Scientist: The target is an IclR family transcriptional regulator from Hyphomicrobiales.

Target sequence: MDTVTRLVSIFDVLEAAEGPIKIDEIAAALECSVPTAYRYLRALTSAGLAAQTVDGGYGLGPRIIQLDRAMRRSDPFLIRSGEVMAELLPKVDGNLMVCAYYAGSVICIDQAWPDRTIMTSYDRGRAMPLLKGAAGKAILAYQPHHRLRSLMVNQADEIRSARLGRNWSEFQANLKAIRKAGYSLSIGEIDPQNGGIAAPIFDENGKVRGCLVLVNAADHFRKPGLSELADTIIDGARRISLSRQ

Starting minibinder sequence: MKIKAISPLYYDDDGKEYIFLKTEDGEELLLLIKGSKTAQLARFSKDGEDIEVFDGVPFNEDEEIELD

This is the structural model for those sequences.
Amino acid sequence: MDTVTRLVSIFDVLEAAEGPIKIDEIAAALECSVPTAYRYLRALTSAGLAAQTVDGGYGLGPRIIQLDRAMRRSDPFLIRSGEVMAELLPKVDGNLMVCAYYAGSVICIDQAWPDRTIMTSYDRGRAMPLLKGAAGKAILAYQPHHRLRSLMVNQADEIRSARLGRNWSEFQANLKAIRKAGYSLSIGEIDPQNGGIAAPIFDENGKVRGCLVLVNAADHFRKPGLSELADTIIDGARRISLSRQ
Amino acid sequence: MKIKAISPLYYDDDGKEYIFLKTEDGEELLLLIKGSKTAQLARFSKDGEDIEVFDGVPFNEDEEIELD
């Protein structure tokens, strides 16, 4: 691992920590000396990307908030997501979130959550499973063929556990069904008390960028009218999408 | 036996490299580089339903591999 890669890896360590973390623990996680870890942390604290607490631990610094603000002001995906969710919220019964697909991860990047009685394990900033739940499966269905082949080789047990198929033929058929429907439905798979409908969002090149998700109590999705609700979420996701085709 | 690449080089979520290959008999293979000296090889049946996995296959990314 080179110096640049190790420096960037500090963010993984700081993100995983559940509070300020001491330099000895950071050095251990990076598999480097304490003086080396200190040099990296000094660069990050100088830039405001890390911060030292009064007790001498390290955490993420306030420049992360500045960068988030800059991104939300300029990224069309985030801007459209906010606008579409605000428009849809009075028209749907439930809570909305937008997830991004980034570097193999499904991450909730924004939400409109008026019903606080609905609890979720995956709020803004947290990574979600690709193979479980409405959000993950909506994105999974649009992965390239080579990625799906690789998953079938290396995660067959997880695919079977998620009821996505026992073999390649069933896996392809299940994902094709999601693509044909235009949405993924999940009831009780992530949080037993919840369900969700997710529809994919595409970038300007037609590649899946993320998804729009409606979340409510699990029973909400067992009632008549699911088709109209799915159509609403599909249309919302299309309006967030950067591709017009 | 001849083996040819039928895809570009891809990267998995952990940054490990993988590539799809085909034998002259039409068998599709997936080669995943696991470390500096080892790889995983997967062989797909013609219908794609059966997958045979060989872990720990010796591989040296700095060496030319001669087939035939």
């Amino acid at each position: 691992m080179d110096t640049v890669t190790r420096l960037v890896s500090i963010f993984d360590v700081l993100e995983a920590a559940e509070g300020p973390i001491k330099i000895d623990e950071i050095a251990a996680a990076l598999e480097c000396s304490v003086p080396t870890a200190y040099r990296y942390l000094r660069a990050l604290t100088s830039a405001g990307l890390a911060a030292q607490t009064v007790d001498g631990g390290y955490g993420l610094g306030p420049r992360i908030i500045q960068l988030d603000r800059a991104m939300r002001r300029s990224d069309p995906f985030l801007i459209r997501s906010g606008e579409v969710m605000a428009e849809l919220l009075p028209k749907v019964d439930g809570n909305l979130m937008v997830c991004a697909y980034y570097a193999g991860s499904v991450i909730c990047i924004d939400q409109a959550w008026p019903d606080r009685t609905i609890m979720t394990s995956y709020d803004r900033g947290r990574a979600m499973p690709l193979l479980k739940g409405a959000a993950g499966k909506a994105i999974l269905a649009y992965q390239p063929h080579h990625r799906l082949r690789s998953l079938m080789v290396n995660q067959a047990d997880e695919i079977r556990s998620a009821r996505l198929g026992r073999n390649w033929s069933e896996f392809q058929a299940n994902l094709k069904a999601i693509r044909k429907a235009g949405y993924s439905l999940s009831i009780g798979e992530i949080d037993p008390q919840n369900g969700g409908i997710a529809a994919p969002i595409f970038d300007e090149n037609g590649k899946v960028r993320g998804c729009l998700v409606l979340v409510n109590a699990a029973d909400h999705f067992r009632k008549p009218g699911l088709s109209e609700l799915a159509d609403t979420i599909i249309d919302g996701a299309r309006r967030i999408s950067l591709s017009r085709q | 036996m001849k083996i040819k690449a039928i895809s570009p080089l891809y990267y998995d979520d952990d940054g490990k490299e993988y590539i799809f290959l085909k034998t002259e008999d039409g068998e599709e293979l997936l080669l995943l580089i696991k470390g500096s000296k080892t790889a995983q090889l997967a062989r797909f049946s013609k219908d794609g339903e059966d997958i045979e996995v060989f872990d720990g296959v010796p591989f040296n990314e700095d060496e030319e591999i001669e087939l035939d």

Colleague: Every structure and binding outcome here comes from computation, and none from measurement.

Scientist: Does F44Q, in the binder's fifth strand, undermine what the starting design does well?

Colleague: Yes, it is predicted to. Phe44 lies against the target's Arg149 and Val153, and with glutamine there is no reliable pose. A polar amide is probably a poor cover for valine and the greasy stem of arginine. The starting design remains the current lead.

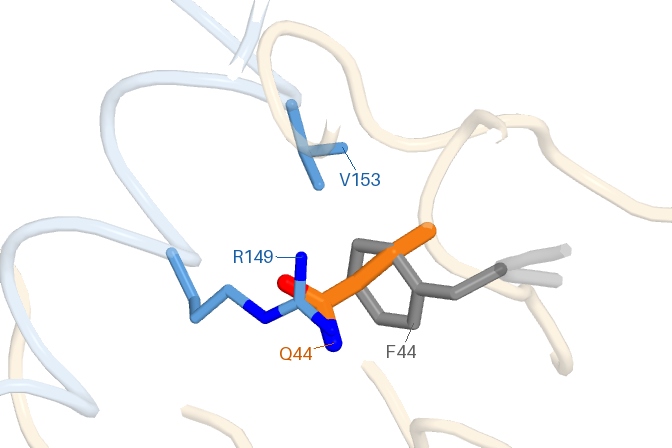
F44Q overlaid on the earlier pose, with the old side chain gray, the new one orange and the target's Arg149 and Val153 blue. Here and below, any dashes link polar atoms that lie close in one sampled model; some don't hold up in repeat predictions, and the text doesn't count them.

Scientist: How would you rate the loop swap E49L?

Colleague: Harmful, by the predictions. Glu49 rests on the target's Ser169 and hydrogen-bonds to its backbone, while the mutant finds no dependable placement. A purely hydrophobic side chain may be out of place at this polar edge.

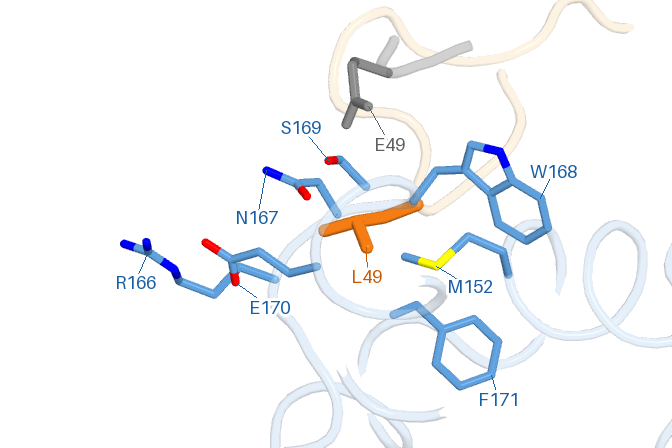
E49L overlaid on the earlier pose, near the target's Asn167, Trp168 and Ser169.

Scientist: Does Y10T, in the second strand, make the binder stickier?

Colleague: No, it is modelled as less sticky. Tyr10 leans on the target's His146, and with threonine the docking becomes uncertain. Threonine suits a strand, but probably cannot replace a broad ring against histidine.

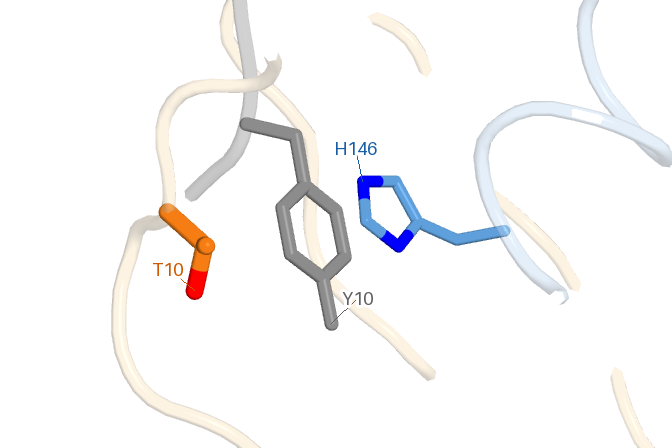
Y10T beside the target's His146.

Scientist: Does pairing D13K with A42V undermine the current lead?

Colleague: Yes, the pair is predicted to weaken binding. Asp13, in a binder loop, forms a salt bridge with the target's Arg147, and Ala42, in the fifth strand, touches the target's Val153. The mutant has no trustworthy pose. Lysine could repel the arginine, or valine could crowd a snug spot, but their effects can't be separated.

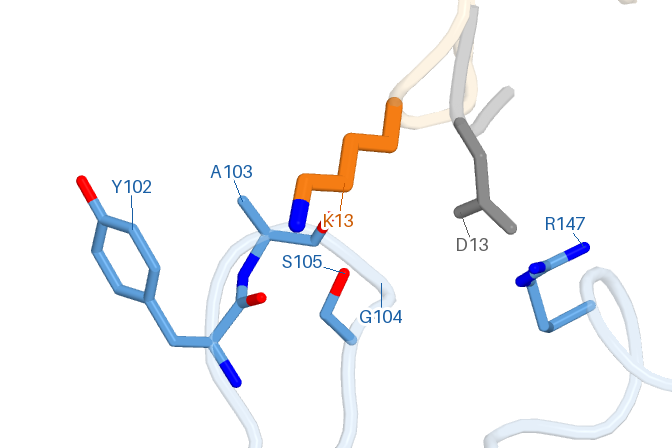
D13K overlaid on the earlier pose, near the target's Gly104 and Arg147.

Scientist: What is your rating of Y10R?

Colleague: Most likely harmful, as computed. Arginine replaces the ring that meets the target's His146, and no clear binding arrangement emerges. It has reach, but it is flexible and brings positive charge toward a helix already carrying Arg147 and Arg149.

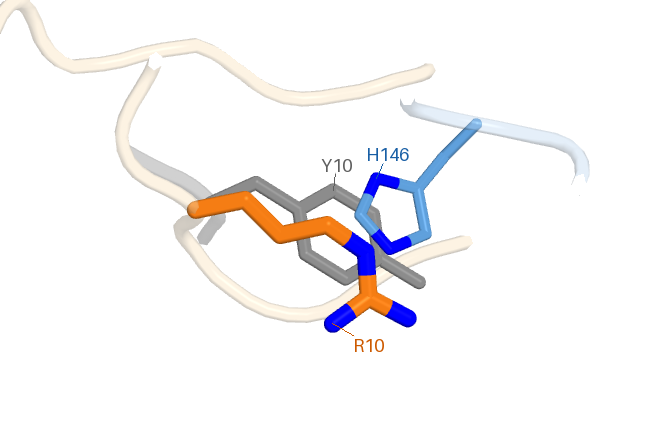
Y10R beside the target's His146.

Scientist: Is the binder stickier with Y10L?

Colleague: No, less sticky in the prediction. Leucine also leaves the pose in doubt, which suggests that hydrophobicity alone is not enough against the target's His146. A flat aromatic face may be what matters.

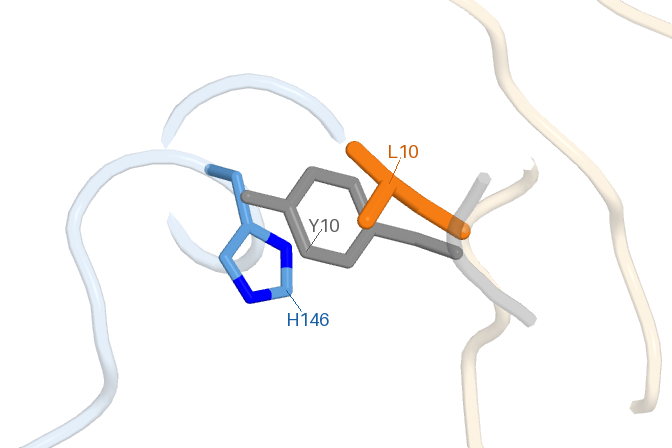
Y10L overlaid on the earlier pose, beside the target's His146.

Scientist: Does Y10L together with E28L undermine binding?

Colleague: Yes, that is the prediction. Besides losing the ring, this mutant removes the charge that lets Glu28, in the fourth strand, form a salt bridge with the target's Arg149. It does not dock convincingly. Since Y10L is already unfavorable alone, we learn little about E28L.

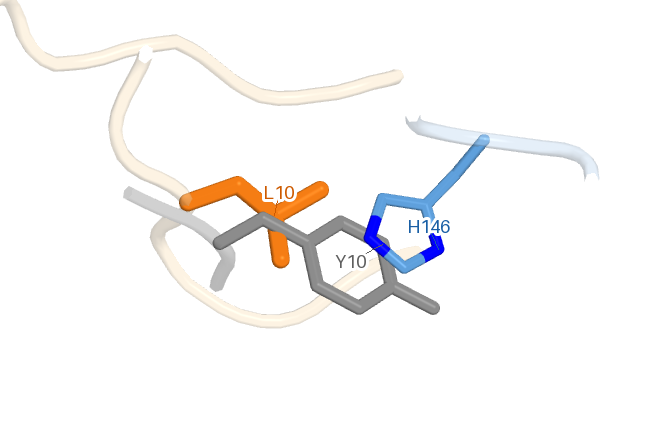
Y10L from the double mutant, beside the target's His146.

Scientist: How does D13E rate?

Colleague: Neutral, most likely, going by the models. Glutamate preserves the salt bridge to the target's Arg147 and also reaches its Gly104. The negative charge seems to work at either length, but the added touch brings no clear gain, so the current lead keeps Asp13.

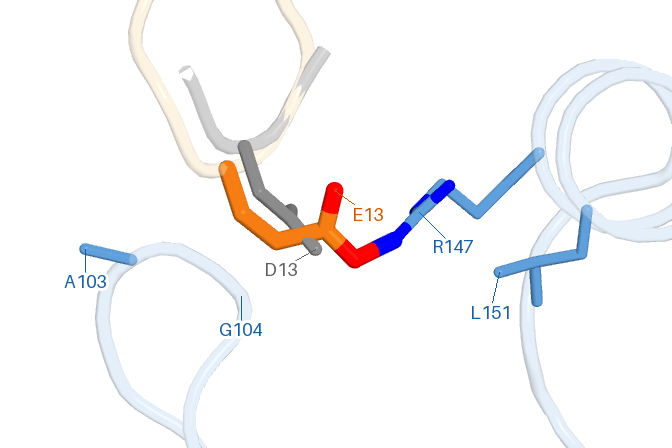
D13E near the target's Gly104 and Arg147.

Scientist: Do Y18H and A42L together make it stickier?

Colleague: No, predicted binding is weaker. Tyr18, in the third strand, hydrogen-bonds to the target's His146 and lies against Ser150, and the mutant has no settled pose. Histidine may not reproduce those contacts, or leucine may be too bulky where alanine meets the target's Val153. Either swap could be responsible.

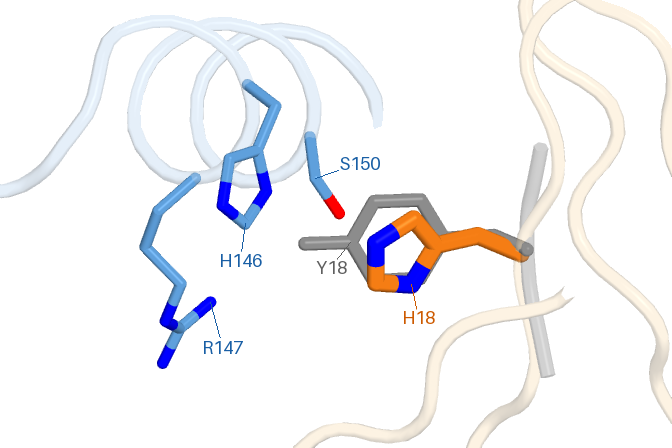
Y18H overlaid on the earlier pose, near the target's His146, Arg147 and Ser150.

Scientist: Does Y10V with A42V undermine the current lead?

Colleague: Yes, according to the prediction. The binder trades its ring at the target's His146 for a short branched group and adds bulk facing Val153, leaving its placement uncertain. That fits the other losses at position 10, although A42V may contribute.

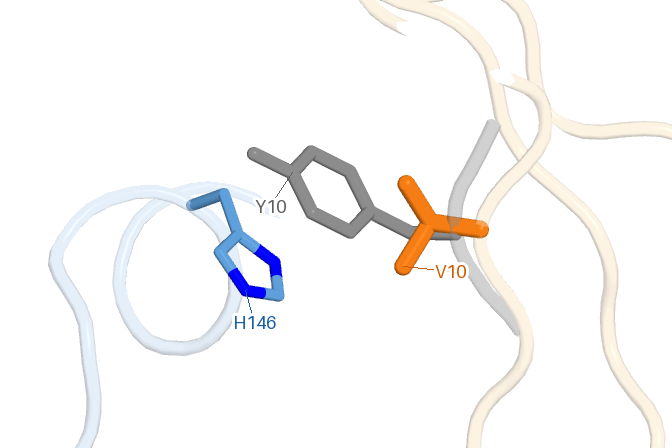
Y10V overlaid on the earlier pose, beside the target's His146.

Scientist: Rate F20L, in the third strand.

Colleague: Beneficial, by the predictions, and it becomes the current lead. Phe20 touches the target's His146 and Arg149, whereas leucine keeps only His146. Around it, the binder's Tyr18 now packs against His146, Glu28 hydrogen-bonds to His145, and Leu30 meets Arg149. The binder's Gln40 loses its bond to the target's Asn154, and Glu49 lets go of Ser169. The smaller side chain may let its neighbors settle closer to the helix.

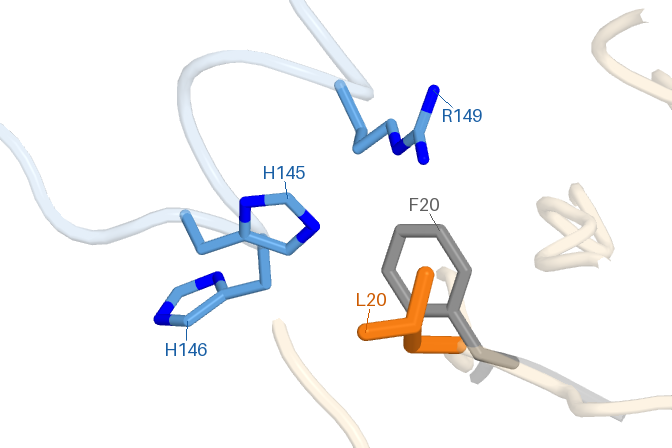
F20L near the target's His145, His146 and Arg149.

Scientist: Does Y10F make that design stickier?

Colleague: Yes, stickier as modelled, so Phe10 joins Leu20 in the current lead. The ring stays on the target's His146 and now also touches Ser150. The binder shifts, bringing its Ser7 onto His146 and Leu20 onto Arg149, while its Tyr18 leaves His146 and Ser150 to hydrogen-bond with Asn154. Position 10 appears to need the aromatic ring, and shedding the hydroxyl may allow a better seat.

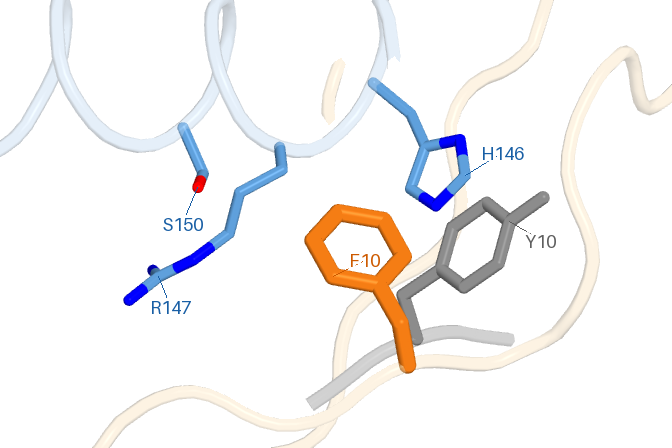
Y10F near the target's His146, Arg147 and Ser150.

Scientist: Does L21A, also in the third strand, undermine the current lead?

Colleague: Yes, severely, in the prediction. Leu21 has no consistent contact with the target, yet the mutant has no credible pose, so the contacts don't explain it. Neighboring side chains in a strand point opposite ways, so Leu21 may support the binder's core while Leu20 faces the target.

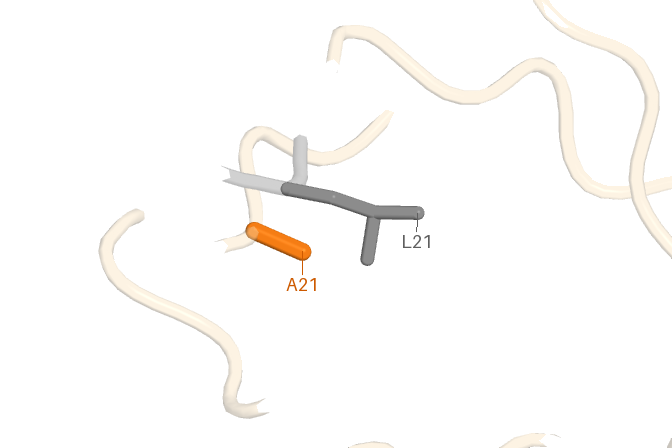
L21A overlaid on the earlier pose, with no target residue close enough to be drawn.

Scientist: How would you rate Y18Q combined with E49K?

Colleague: Beneficial, as computed, and both swaps enter the current lead. Position 18 trades tyrosine's hydrogen bond to the target's Asn154 for glutamine's to Ser150. Glu49, which by this stage touches the target's Asn167 and hydrogen-bonds to Trp168 and Ser169, becomes a lysine that only grazes Asn167.

Meanwhile, the binder's Gly48 gives up a backbone bond to the target's Arg149 and pairs backbone to backbone with Trp168 and Ser169, and Glu28 packs against Arg149. The loop's main chain may be taking over the glutamate's job, but neither swap can be credited alone.

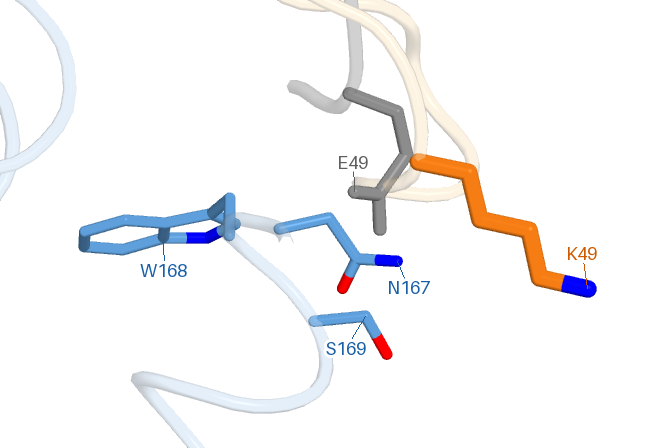
E49K near the target's Asn167, Trp168 and Ser169.

Scientist: Is it stickier with F10L and K49D?

Colleague: No, it is predicted to be far less sticky. Leu10 keeps the target's His146 but loses Ser150, while Asp49 rests on Asn167 and hydrogen-bonds to Ser169. As the pose shifts, the binder's Tyr11 backbone bonds to His146, and Asp13 reaches the target's Tyr101 and Gly104. However, the binder's Ser7 comes off His146, and Leu20 and Glu28 stop packing against Arg149.

The new hydrogen bonds apparently don't make up for the lost packing. Removing the ring is a plausible cause, given Y10L, though K49D may share the blame.

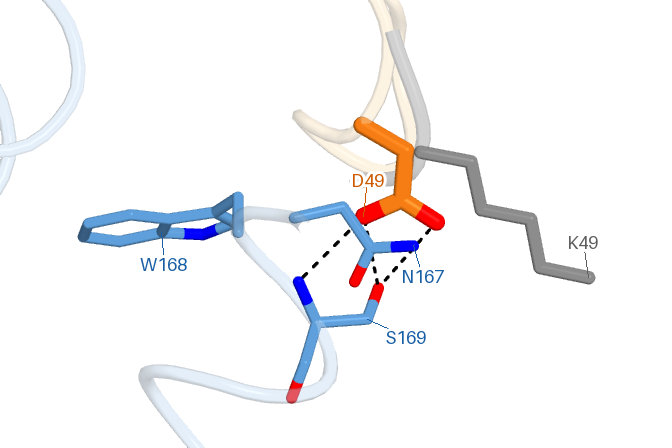
K49D near the target's Asn167, Trp168 and Ser169.

Scientist: Do Y11K and V53F undermine what the current lead does well?

Colleague: No, they are predicted to build on it, and both are carried forward. In the second strand, Tyr11 only brushes the target's Arg147, and lysine makes no lasting contact. In the sixth, Val53 has no regular partner, but phenylalanine reaches the target's Val153. The binder's Phe44 also gains the target's Trp168, while Ile51 loses Met152. Fuller hydrophobic cover of Val153 is an appealing explanation, though V53F is never tested alone.

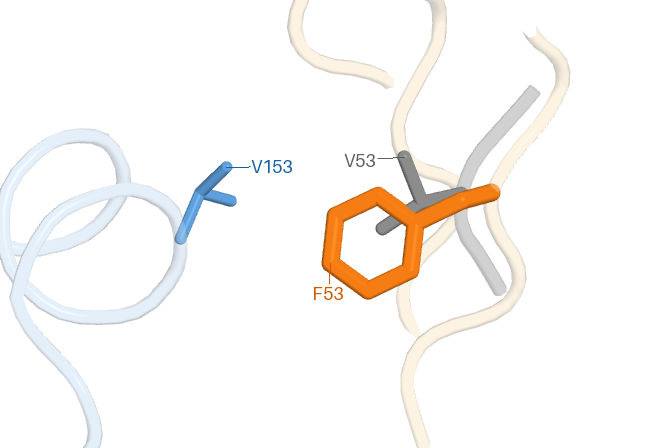
V53F beside the target's Val153.

Scientist: What rating do the loop swaps D13W and D47P get?

Colleague: Very harmful, by the predictions, so the current lead stands. Trp13 lies against the target's Gly104, Leu130 and Leu151 but forfeits the salt bridge to Arg147. Pro47 loses aspartate's faint touch on the target's Ser169. The binder's Ile51 picks up Met152 and Val153, but Phe44 leaves Trp168, and Gly48 loses its backbone bonds to Trp168 and Ser169. Proline may distort that loop, the lost charge may be costly, or both.

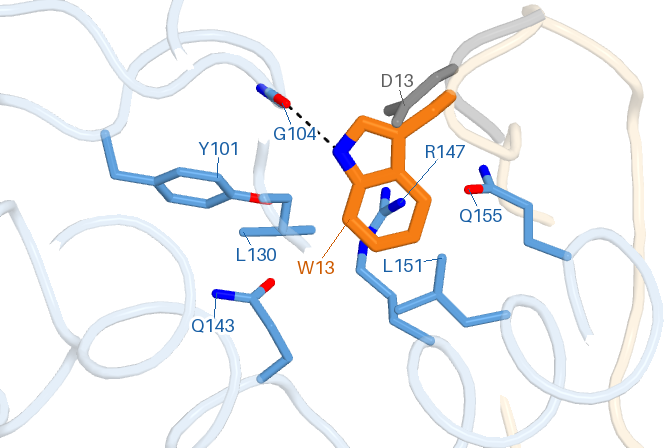
D13W near the target's Gly104, Leu130, Arg147 and Leu151.

Scientist: Which design comes out best overall?

Colleague: The one carrying Y10F, Y11K, Y18Q, F20L, E49K and V53F. It has a confidently modelled interface and is predicted to bind far better than the start.

Final sequence: MKIKAISPLFKDDDGKEQILLKTEDGEELLLLIKGSKTAQLARFSKDGKDIEFFDGVPFNEDEEIELD

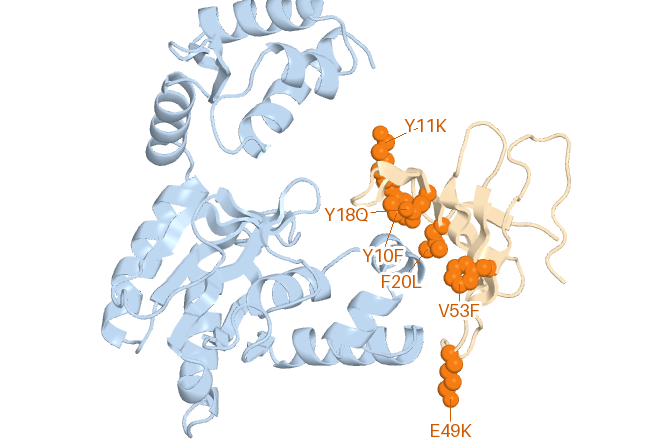
The whole final complex, with the target pale blue, the binder pale orange and the side chains that differ from the start as orange spheres.

Scientist: So what does this target want from a binder?

Colleague: The predictions favor a sheet laid across the target's helix from His145 to Asn154. Binder position 10 wants an aromatic ring against His146 and Ser150, with phenylalanine preferred, and position 20 does better with leucine than phenylalanine. The target's Val153 is covered by the binder's hydrophobic Leu30, Leu32, Ala42, Phe44 and Phe53, with Phe44 also reaching the target's Arg149, Met152 and Trp168.

Around that packing, the favored design places acids at binder positions 13 and 28, facing the target's Arg147 and Arg149. Its Gln18 hydrogen-bonds to the target's Ser150 and Asn154, and its Gly48 backbone pairs with Trp168 and Ser169.

The predictions argue against nonaromatic residues at binder position 10, glutamine at 44, leucine at 49 and trimming Leu21 to alanine. Enlarging Ala42, removing either acid and putting proline at 47 also look risky, though each appears only alongside another swap.